# Reading a nanobody interface through its mutations

The target was a winged helix DNA-binding protein from Halobacteria.

Target sequence: MGKIEEDASFVVRSRHRVRVLNVLSERNAIPAGIKNETGQEYSRITEALSSLEERGLVRLLVDEDTKRGRLYGVTDRGEDVYEYLRENGMM

Starting nanobody, numbered sequentially: QVQLQESGGGLVQPGGSLRLSCAASGFTFSKSEMYWVRQAPEKGLEWVSTITGRRGEAYYKDSVKGRFTVSRDNAKNTLYLQMNSLKPEDAAQYYCAKDKGYGSSGNPFSSSNIYRGQGTQVTVSS

Predicted complex (target, then binder):
């Protein structure tokens, strides 16, 4: 199993990771914005963001000290994984 | 292999302008978020600006908003930073940067988590 396939499998094992990745693939967002879009509990969103970030699929886009808050976006690898999931009907 | 090369630095008076450029290769530039970071003498790396690849959205450190503009030319694989109304506090070595990806959690703007070039020096006379 290749690296992108392993990352894709990691994402789809959690509904929360799927929904977070889907939101961030369409727009960058802070956790509150993800909650507003998905209706997921905040703790589930922060857990999903942490696990996706550890895998290198999402990343903070701004320094934590900005007034904007913790703005997340999808990385190069995250975009590749998202495209893989879409192309293979897994999302 | 990720390669980044900054240029366009120089000496300017307070209130002056400079335009930095960054030539990029070794990755899909058009789909990559890109950063500008800077380092003043005896200081750590400081995040300055981010531009996303997918939508080209720009974000700035609070102290440079309204004075700096990041942009990209995806056809030329080139990142730019237009710096206006320069202040002595802006003097630094400027780097364009790309995060290393997998396994690089934590502060994405630290030296251990980014690829960067040799940098280009911006000096603002007092």
């Amino acid at each position: 199993m290749g690296k992108i396939e392993e990352d894709a499998s990691f994402v789809v094992r959690s509904r929360h990771r799927v929904r977070v990745l889907n939101v961030l693939s369409e727009r960058n967002a802070i956790p509150a914005g993800i909650k507003n879009e998905t209706g997921q509990e905040y703790s589930r969103i922060t857990e999903a963001l942490s696990s996706l970030e550890e895998r290198g699929l999402v990343r903070l886009l701004v320094d934590e000290d900005t007034k904007r808050g913790r703005l997340y976006g999808v990385t190069d690898r995250g975009e590749d994984v998202y495209e893989y999931l879409r192309e293979n009907g897994m999302m | 292999q990720v390669q980044l090369q900054e240029s366009g630095g120089g000496l300017v008076q307070p209130g002056g302008s400079l335009r930095l450029s960054c030539a990029a290769s070794g990755f899909t530039f058009s789909k990559s978020e890109m950063y500008w970071v800077r380092q003043a003498p005896e200081k750590g790396l400081e995040w300055v600006s981010t531009i996303t690849g997918r939508r080209g959205e720009a974000y700035y450190k609070d102290s440079v908003k309204g004075r700096f503009t990041v942009s990209r030319d995806n056809a030329k694989n080139t990142l730019y930073l237009q710096m206006n109304s320069l202040k002595p506090e802006d003097a630094a070595q400027y780097y364009c940067a790309k995060d290393k990806g997998y396994g690089s959690s934590g502060n994405p703007f630290s030296s251990s988590n980014i690829y960067r070039g040799q940098g280009t020096q911006v000096t603002v006379s007092s």

All structures and effects here were predicted by computation, not measured in experiments.

## Around target residues E54, R59 and D76

The first candidate carried D99->T in the binder's CDR3, where the aspartate formed a salt bridge with target R59. Predicted binding was essentially unchanged, so the starting design remained the parent sequence. The threonine found no lasting partner, which suggested that the bridge was dispensable in this setting.

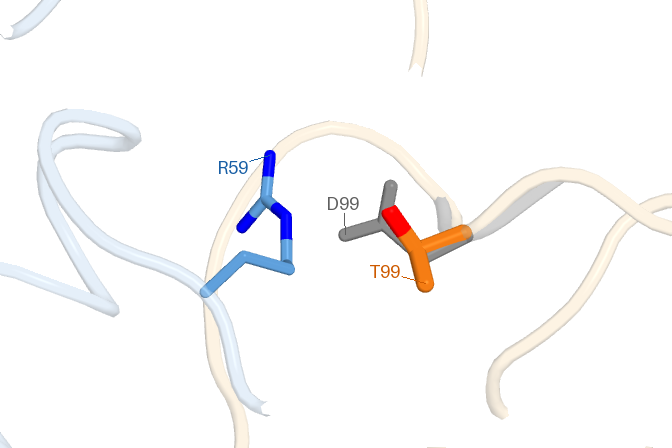
D99->T beside target R59, with the old side chain gray, the new one orange and target residues blue. These views use one predicted model apiece and draw its polar contacts as dashes; the text follows the consensus of the predictions, so the two can differ.

Next came S32->T/Y59->R/P108->L, one mutation in each CDR. Binder S32 had hydrogen-bonded to target D76, Y59 had rested against target V62, R68 and L71, and P108 against target L60. This candidate scored far below the parent sequence. It could not be placed reliably on the target, so no single mutation could be blamed.

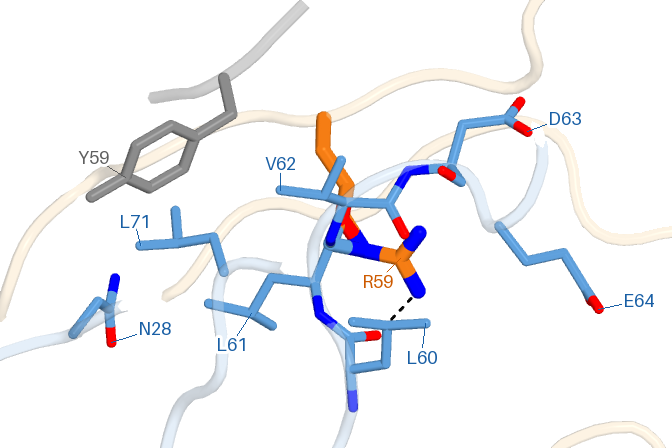
Y59->R near target N28, V62 and L71.

G103->R replaced a CDR3 glycine whose backbone hydrogen-bonded to that of target E54. The result was level with the parent sequence. The arginine made a salt bridge with target E53 but lay near the positive target R59, so gains and losses may have cancelled.

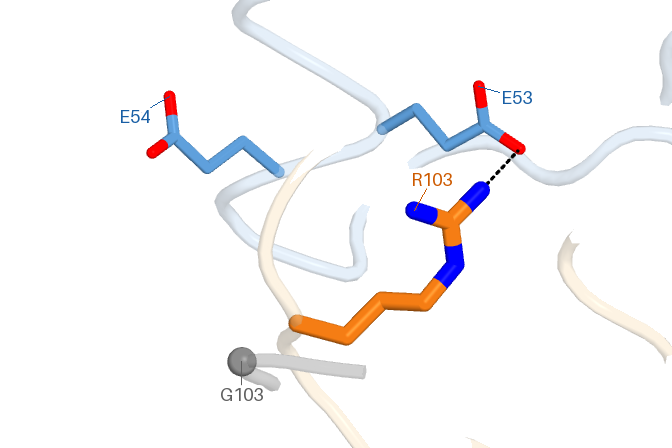
G103->R with target E53 and E54.

In CDR1, E33->I changed a glutamate that touched target L61 and sat close to target D76. The mutation was predicted to improve binding, and this became the parent sequence. The isoleucine packed against target R59, while binder R55 gained a salt bridge with target E79 and binder F109 reached target L60. Removing a negative charge near D76 probably relieved repulsion, and a hydrocarbon could suit the nonpolar stem of the target's arginine.

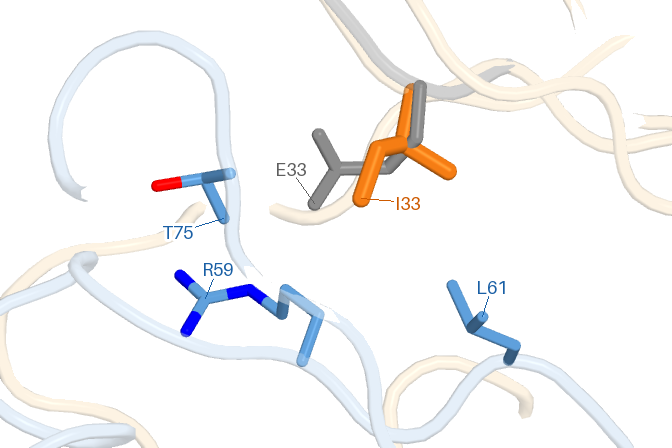
E33->I among target R59, L61 and T75.

S105->H altered a CDR3 serine with no stable target contact. It left predicted binding about where it was and was not kept. Contacts shifted elsewhere, but the histidine found no partner either, which probably explained the tolerance.

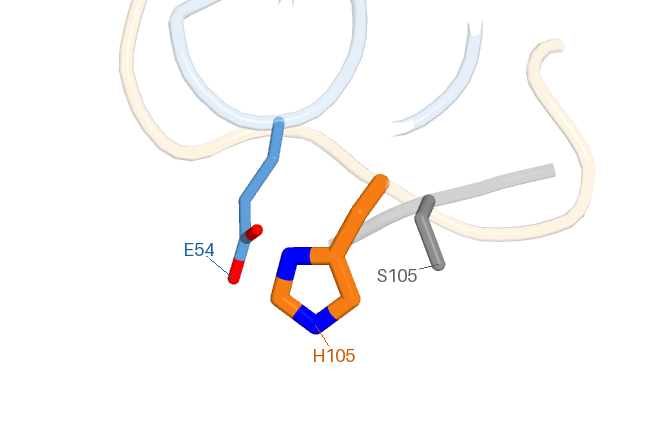
S105->H near target E54.

In E57->T/Y102->K, the CDR2 glutamate had hydrogen-bonded to target N28, and the CDR3 tyrosine had leaned on target R55. The pair scored on a par with the parent sequence, which stayed. The threonine only grazed N28, while the lysine still packed against target R55, despite the positive charges there and on target R77. Neither original side chain appeared essential.

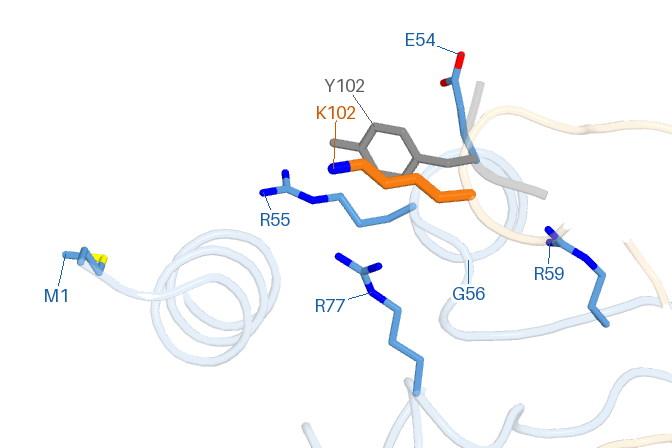
Y102->K with target M1, R55 and R77.

S30->K/K31->N changed neighbours in CDR1: the serine had brushed target D76, and the lysine had packed against it. Together they were predicted to strengthen binding, and both entered the parent sequence. Binder K30 had no steady partner, and N31 still lay against D76. Elsewhere, binder Y35 gained a hydrogen bond to the backbone of target L60, and binder R55 lost its bridge to target E79. The local contacts did not explain the gain.

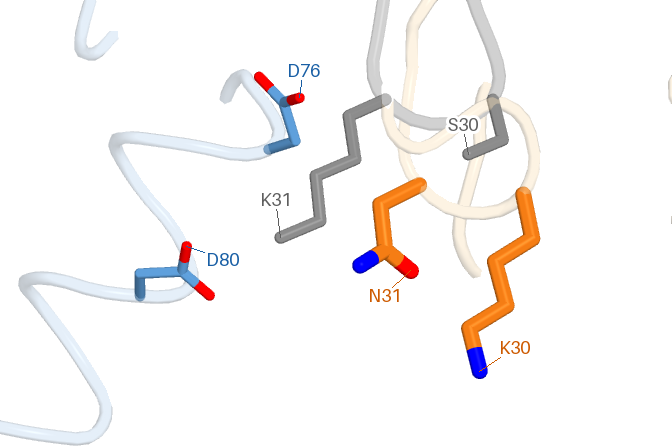
S30->K/K31->N near target D76 and D80.

## Along target R59 to D63

T50->W put a tryptophan in CDR2, where the threonine packed against target L61 and hydrogen-bonded to its backbone. This was predicted to impair binding severely, and no trustworthy arrangement of the complex emerged. Most likely, the bulky ring could neither fit this spot nor replace the small hydroxyl's bond.

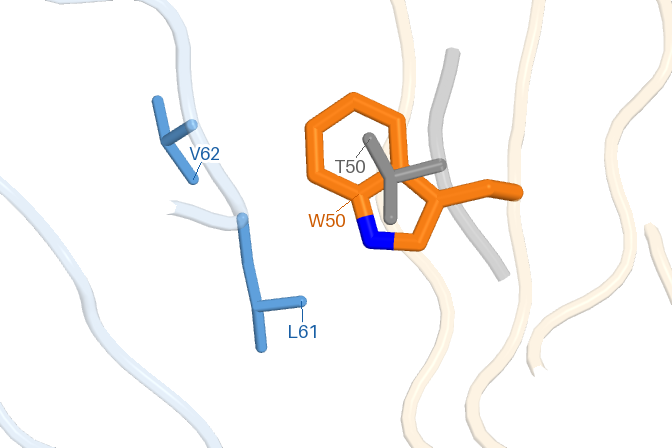
T50->W beside target L61 and V62.

Then came Y59->R/N107->G. The CDR2 tyrosine by now hydrogen-bonded to target N28 and covered target V62 and L71, while the CDR3 asparagine skimmed target D63. The candidate scored below the parent sequence. The arginine kept the packing but not the hydrogen bond, and the glycine made no stable contact. Losing the tyrosine was a plausible cause, though the pair could not establish that.

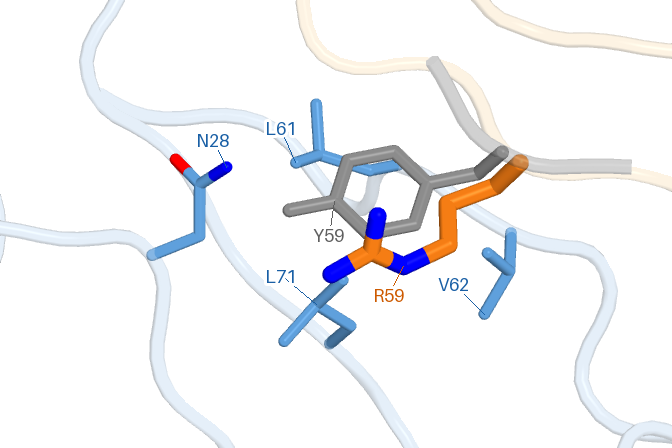
Y59->R among target N28, L61, V62 and L71.

T28->V/I33->L/D99->S spanned CDR1 and CDR3. Binder T28 had grazed target D76, I33 had rested on target L61 and T75, and D99 had packed and paired with target R59. The combination was predicted to weaken binding. The valine lost touch, the leucine contacted target R59, L61 and T75, and the serine hydrogen-bonded to R59. Since the salt bridge had been dispensable earlier, leucine's different shape may have mattered, but nothing isolated it.

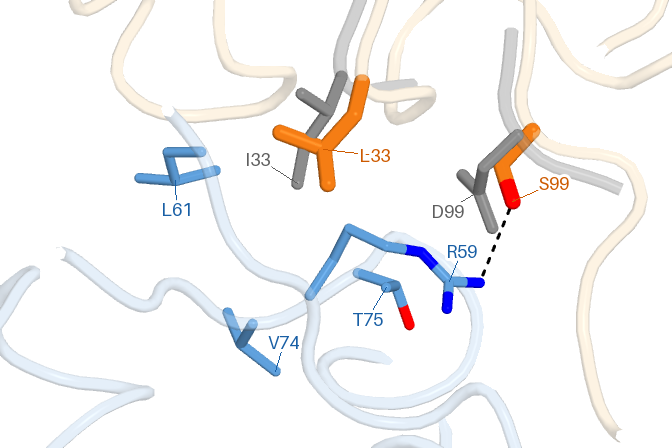
I33->L/D99->S with target R59, L61, V74 and T75.

P108->G removed the CDR3 proline that lay against target L60. It scored below the parent sequence. The glycine scarcely reached L60, and binder Y35 lost its bond to that residue's backbone. Proline probably supplied both a nonpolar surface and a stiffer loop.

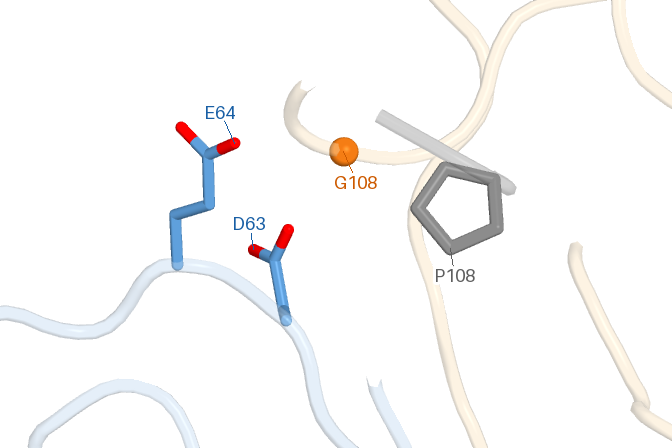
P108->G with target D63 and E64.

## Target L61, the E79 helix and their surroundings

Both mutations in T50->I/R54->K fell in CDR2. The threonine had held target L61 by packing and a backbone hydrogen bond, and the arginine had lain against target E79 in a salt bridge. The pair was predicted to weaken binding greatly, leaving no dependable model of the contacts. Isoleucine, like tryptophan, lacked threonine's hydroxyl, although replacing the arginine could also have hurt.

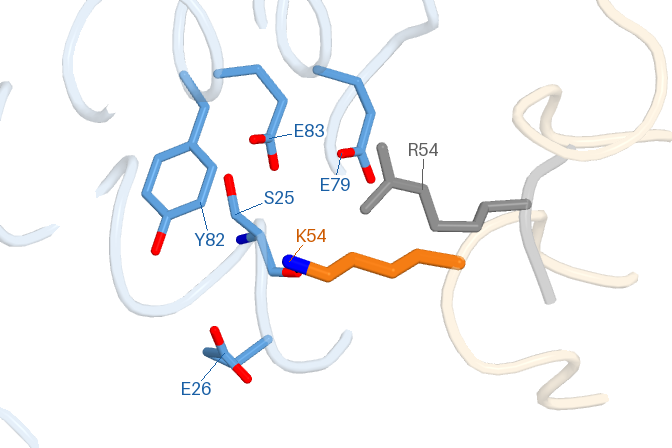
R54->K near target S25, E26, E79, Y82 and E83.

T52->L/R54->Y changed that same arginine, partner of target E79, and another CDR2 threonine touching target L61. This candidate scored far below the parent sequence. Both new residues still packed against those partners, but the salt bridge was gone, as were the contacts of binder I33 with target T75 and binder Y102 with target R55. Losing a positive charge beside an acidic helix was a likely contributor.

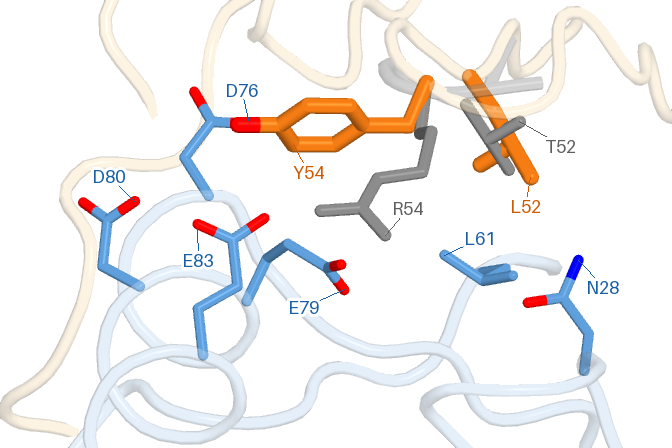
T52->L/R54->Y with target L61, D76, E79 and D80.

With I33->S/D99->Y/G103->Y, the old isoleucine had touched target L61 and T75, the aspartate had paired with target R59, and the glycine had bonded to the backbone of target E54. The set was predicted to impair binding sharply, and its placement was uncertain. Lost nonpolar packing in CDR1 or crowding by the new rings in CDR3 could have been responsible.

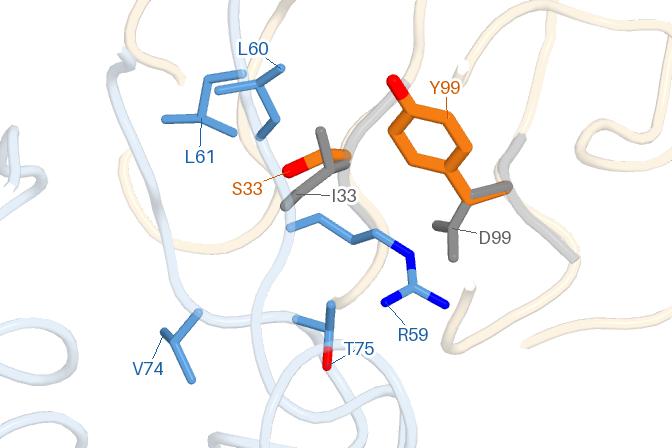
I33->S/D99->Y laid onto the parent sequence's pose, with target R59, L61 and T75.

Y59->D changed only the binder tyrosine that met target N28, V62 and L71. It was predicted to weaken binding. The aspartate retained just the V62 contact. A short, charged side chain apparently could not match a ring that covered nonpolar residues while also reaching N28.

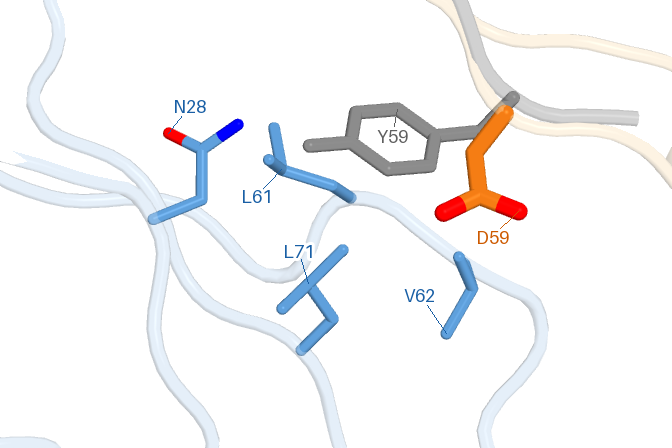
Y59->D among target N28, L61, V62 and L71.

## The CDR3 flank and the patch around target D76

G101->D replaced a CDR3 glycine whose backbone hydrogen-bonded to target R59. Predicted binding hardly moved, and the parent sequence stood. The aspartate only skimmed target G56, R59 and R77. The backbone of binder K100 took over the bond to R59, and binder N31 gained one to target D76, perhaps compensating.

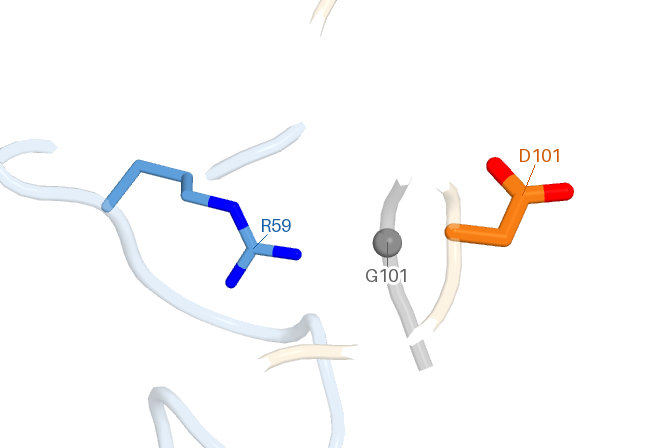
G101->D beside target R59.

N31->K/S32->Y/G56->N restored the original lysine at position 31 alongside two new residues. In CDR1, N31 had packed against target D76 and S32 had hydrogen-bonded to it, while G56 in CDR2 had no regular partner. This candidate was predicted to improve binding and became the parent sequence. Yet K31 merely brushed D76, and Y32 and N56 made no lasting contact. Instead, binder R54 gained backbone-mediated hydrogen bonds with D76, and binder I33 moved from target L61 and T75 to R59. The benefit may have come from the loops settling differently, with no one mutation earning the credit.

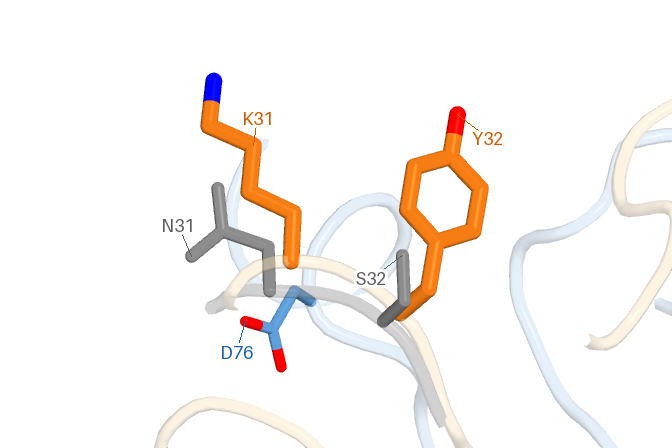
N31->K/S32->Y near target D76.

Next was T52->N/R54->H/G103->R. Binder T52 lightly touched target L61, R54 now formed salt bridges with target D76, E79 and D80, and G103 bonded to the backbone of target E54. The candidate scored far below the parent sequence. The asparagine had no stable contact, the histidine only grazed D76, and the new arginine paired with target E53. Binder Y60 and D62 also let go of target R68. Because G103->R alone had been neutral earlier, suspicion fell mainly on the shorter, largely uncharged histidine.

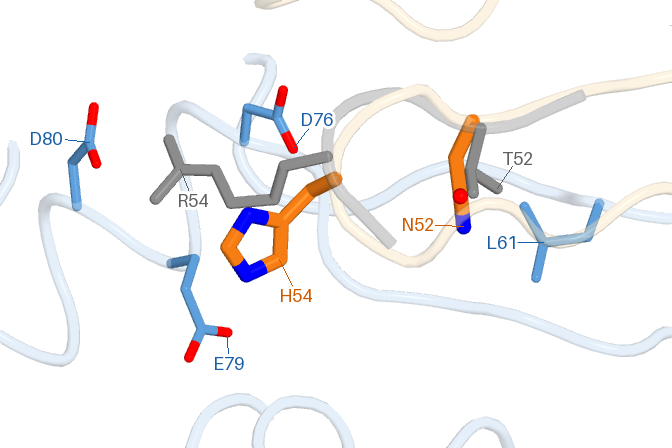
T52->N/R54->H with target L61, D76, E79 and D80.

S104->G trimmed a CDR3 serine that made only glancing contact with target E53, E54 and R59. It was predicted to impair binding. The glycine skimmed target S50 and E53, and neighbouring binder G103 lost its backbone bond to E54. That bond had disappeared without penalty in G103->R, so added loop flexibility was perhaps the better explanation.

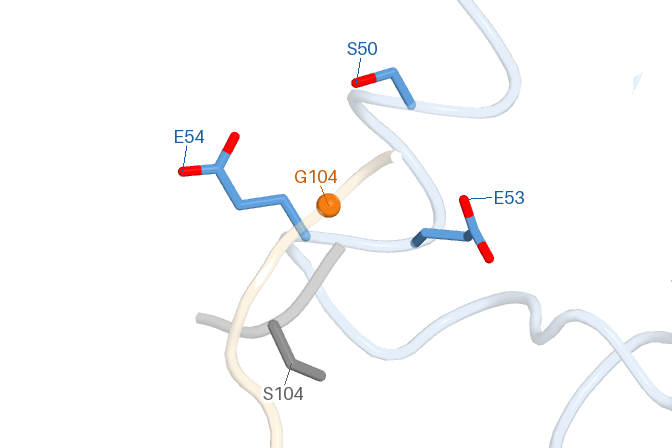
S104->G near target S50, E53 and E54.

## The interface as a whole

The best design was the parent sequence produced by N31->K/S32->Y/G56->N. It scored far above the starting nanobody, with a confidently predicted interface. With position 31 back to lysine, its net mutations were S30->K/S32->Y/E33->I/G56->N.

Final sequence: QVQLQESGGGLVQPGGSLRLSCAASGFTFKKYIMYWVRQAPEKGLEWVSTITGRRNEAYYKDSVKGRFTVSRDNAKNTLYLQMNSLKPEDAAQYYCAKDKGYGSSGNPFSSSNIYRGQGTQVTVSS

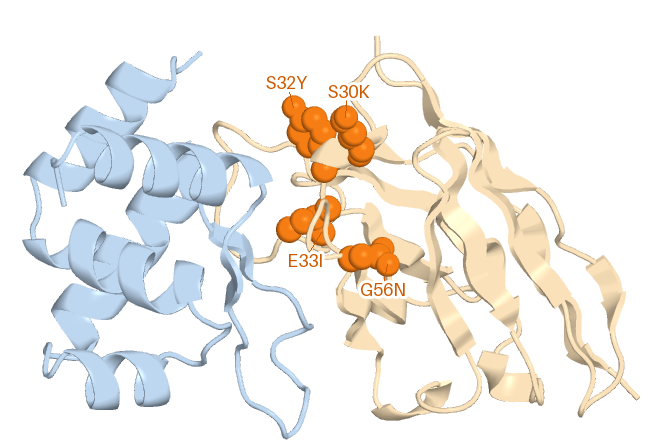
The final complex, with the target pale blue, the binder pale orange and side chains that differ from the start as orange spheres.

So what did this target want? Along target R59 to D63, the predictions favored close packing supported by hydrogen bonds: a small hydroxyl-bearing threonine at binder position 50, tyrosine at 59 and proline at 108. At binder position 33, they preferred nonpolar isoleucine to an acid near target D76, the only gain traced to a single mutation. Binder W47 and F109 added aromatic packing but were never varied.

Against the acidic target D76, E79 and D80, the predictions favored arginine at binder position 54. Every candidate replacing it scored far lower, although each carried other mutations too.

Binder positions 57, 99, 101, 102, 103 and 105 each tolerated a substitution, and adding or removing a salt bridge in CDR3 did not by itself shift predicted binding. What the predictions argued against was bulk at binder position 50, charge at 59, loss of the arginine at 54, and glycine at 104 or 108.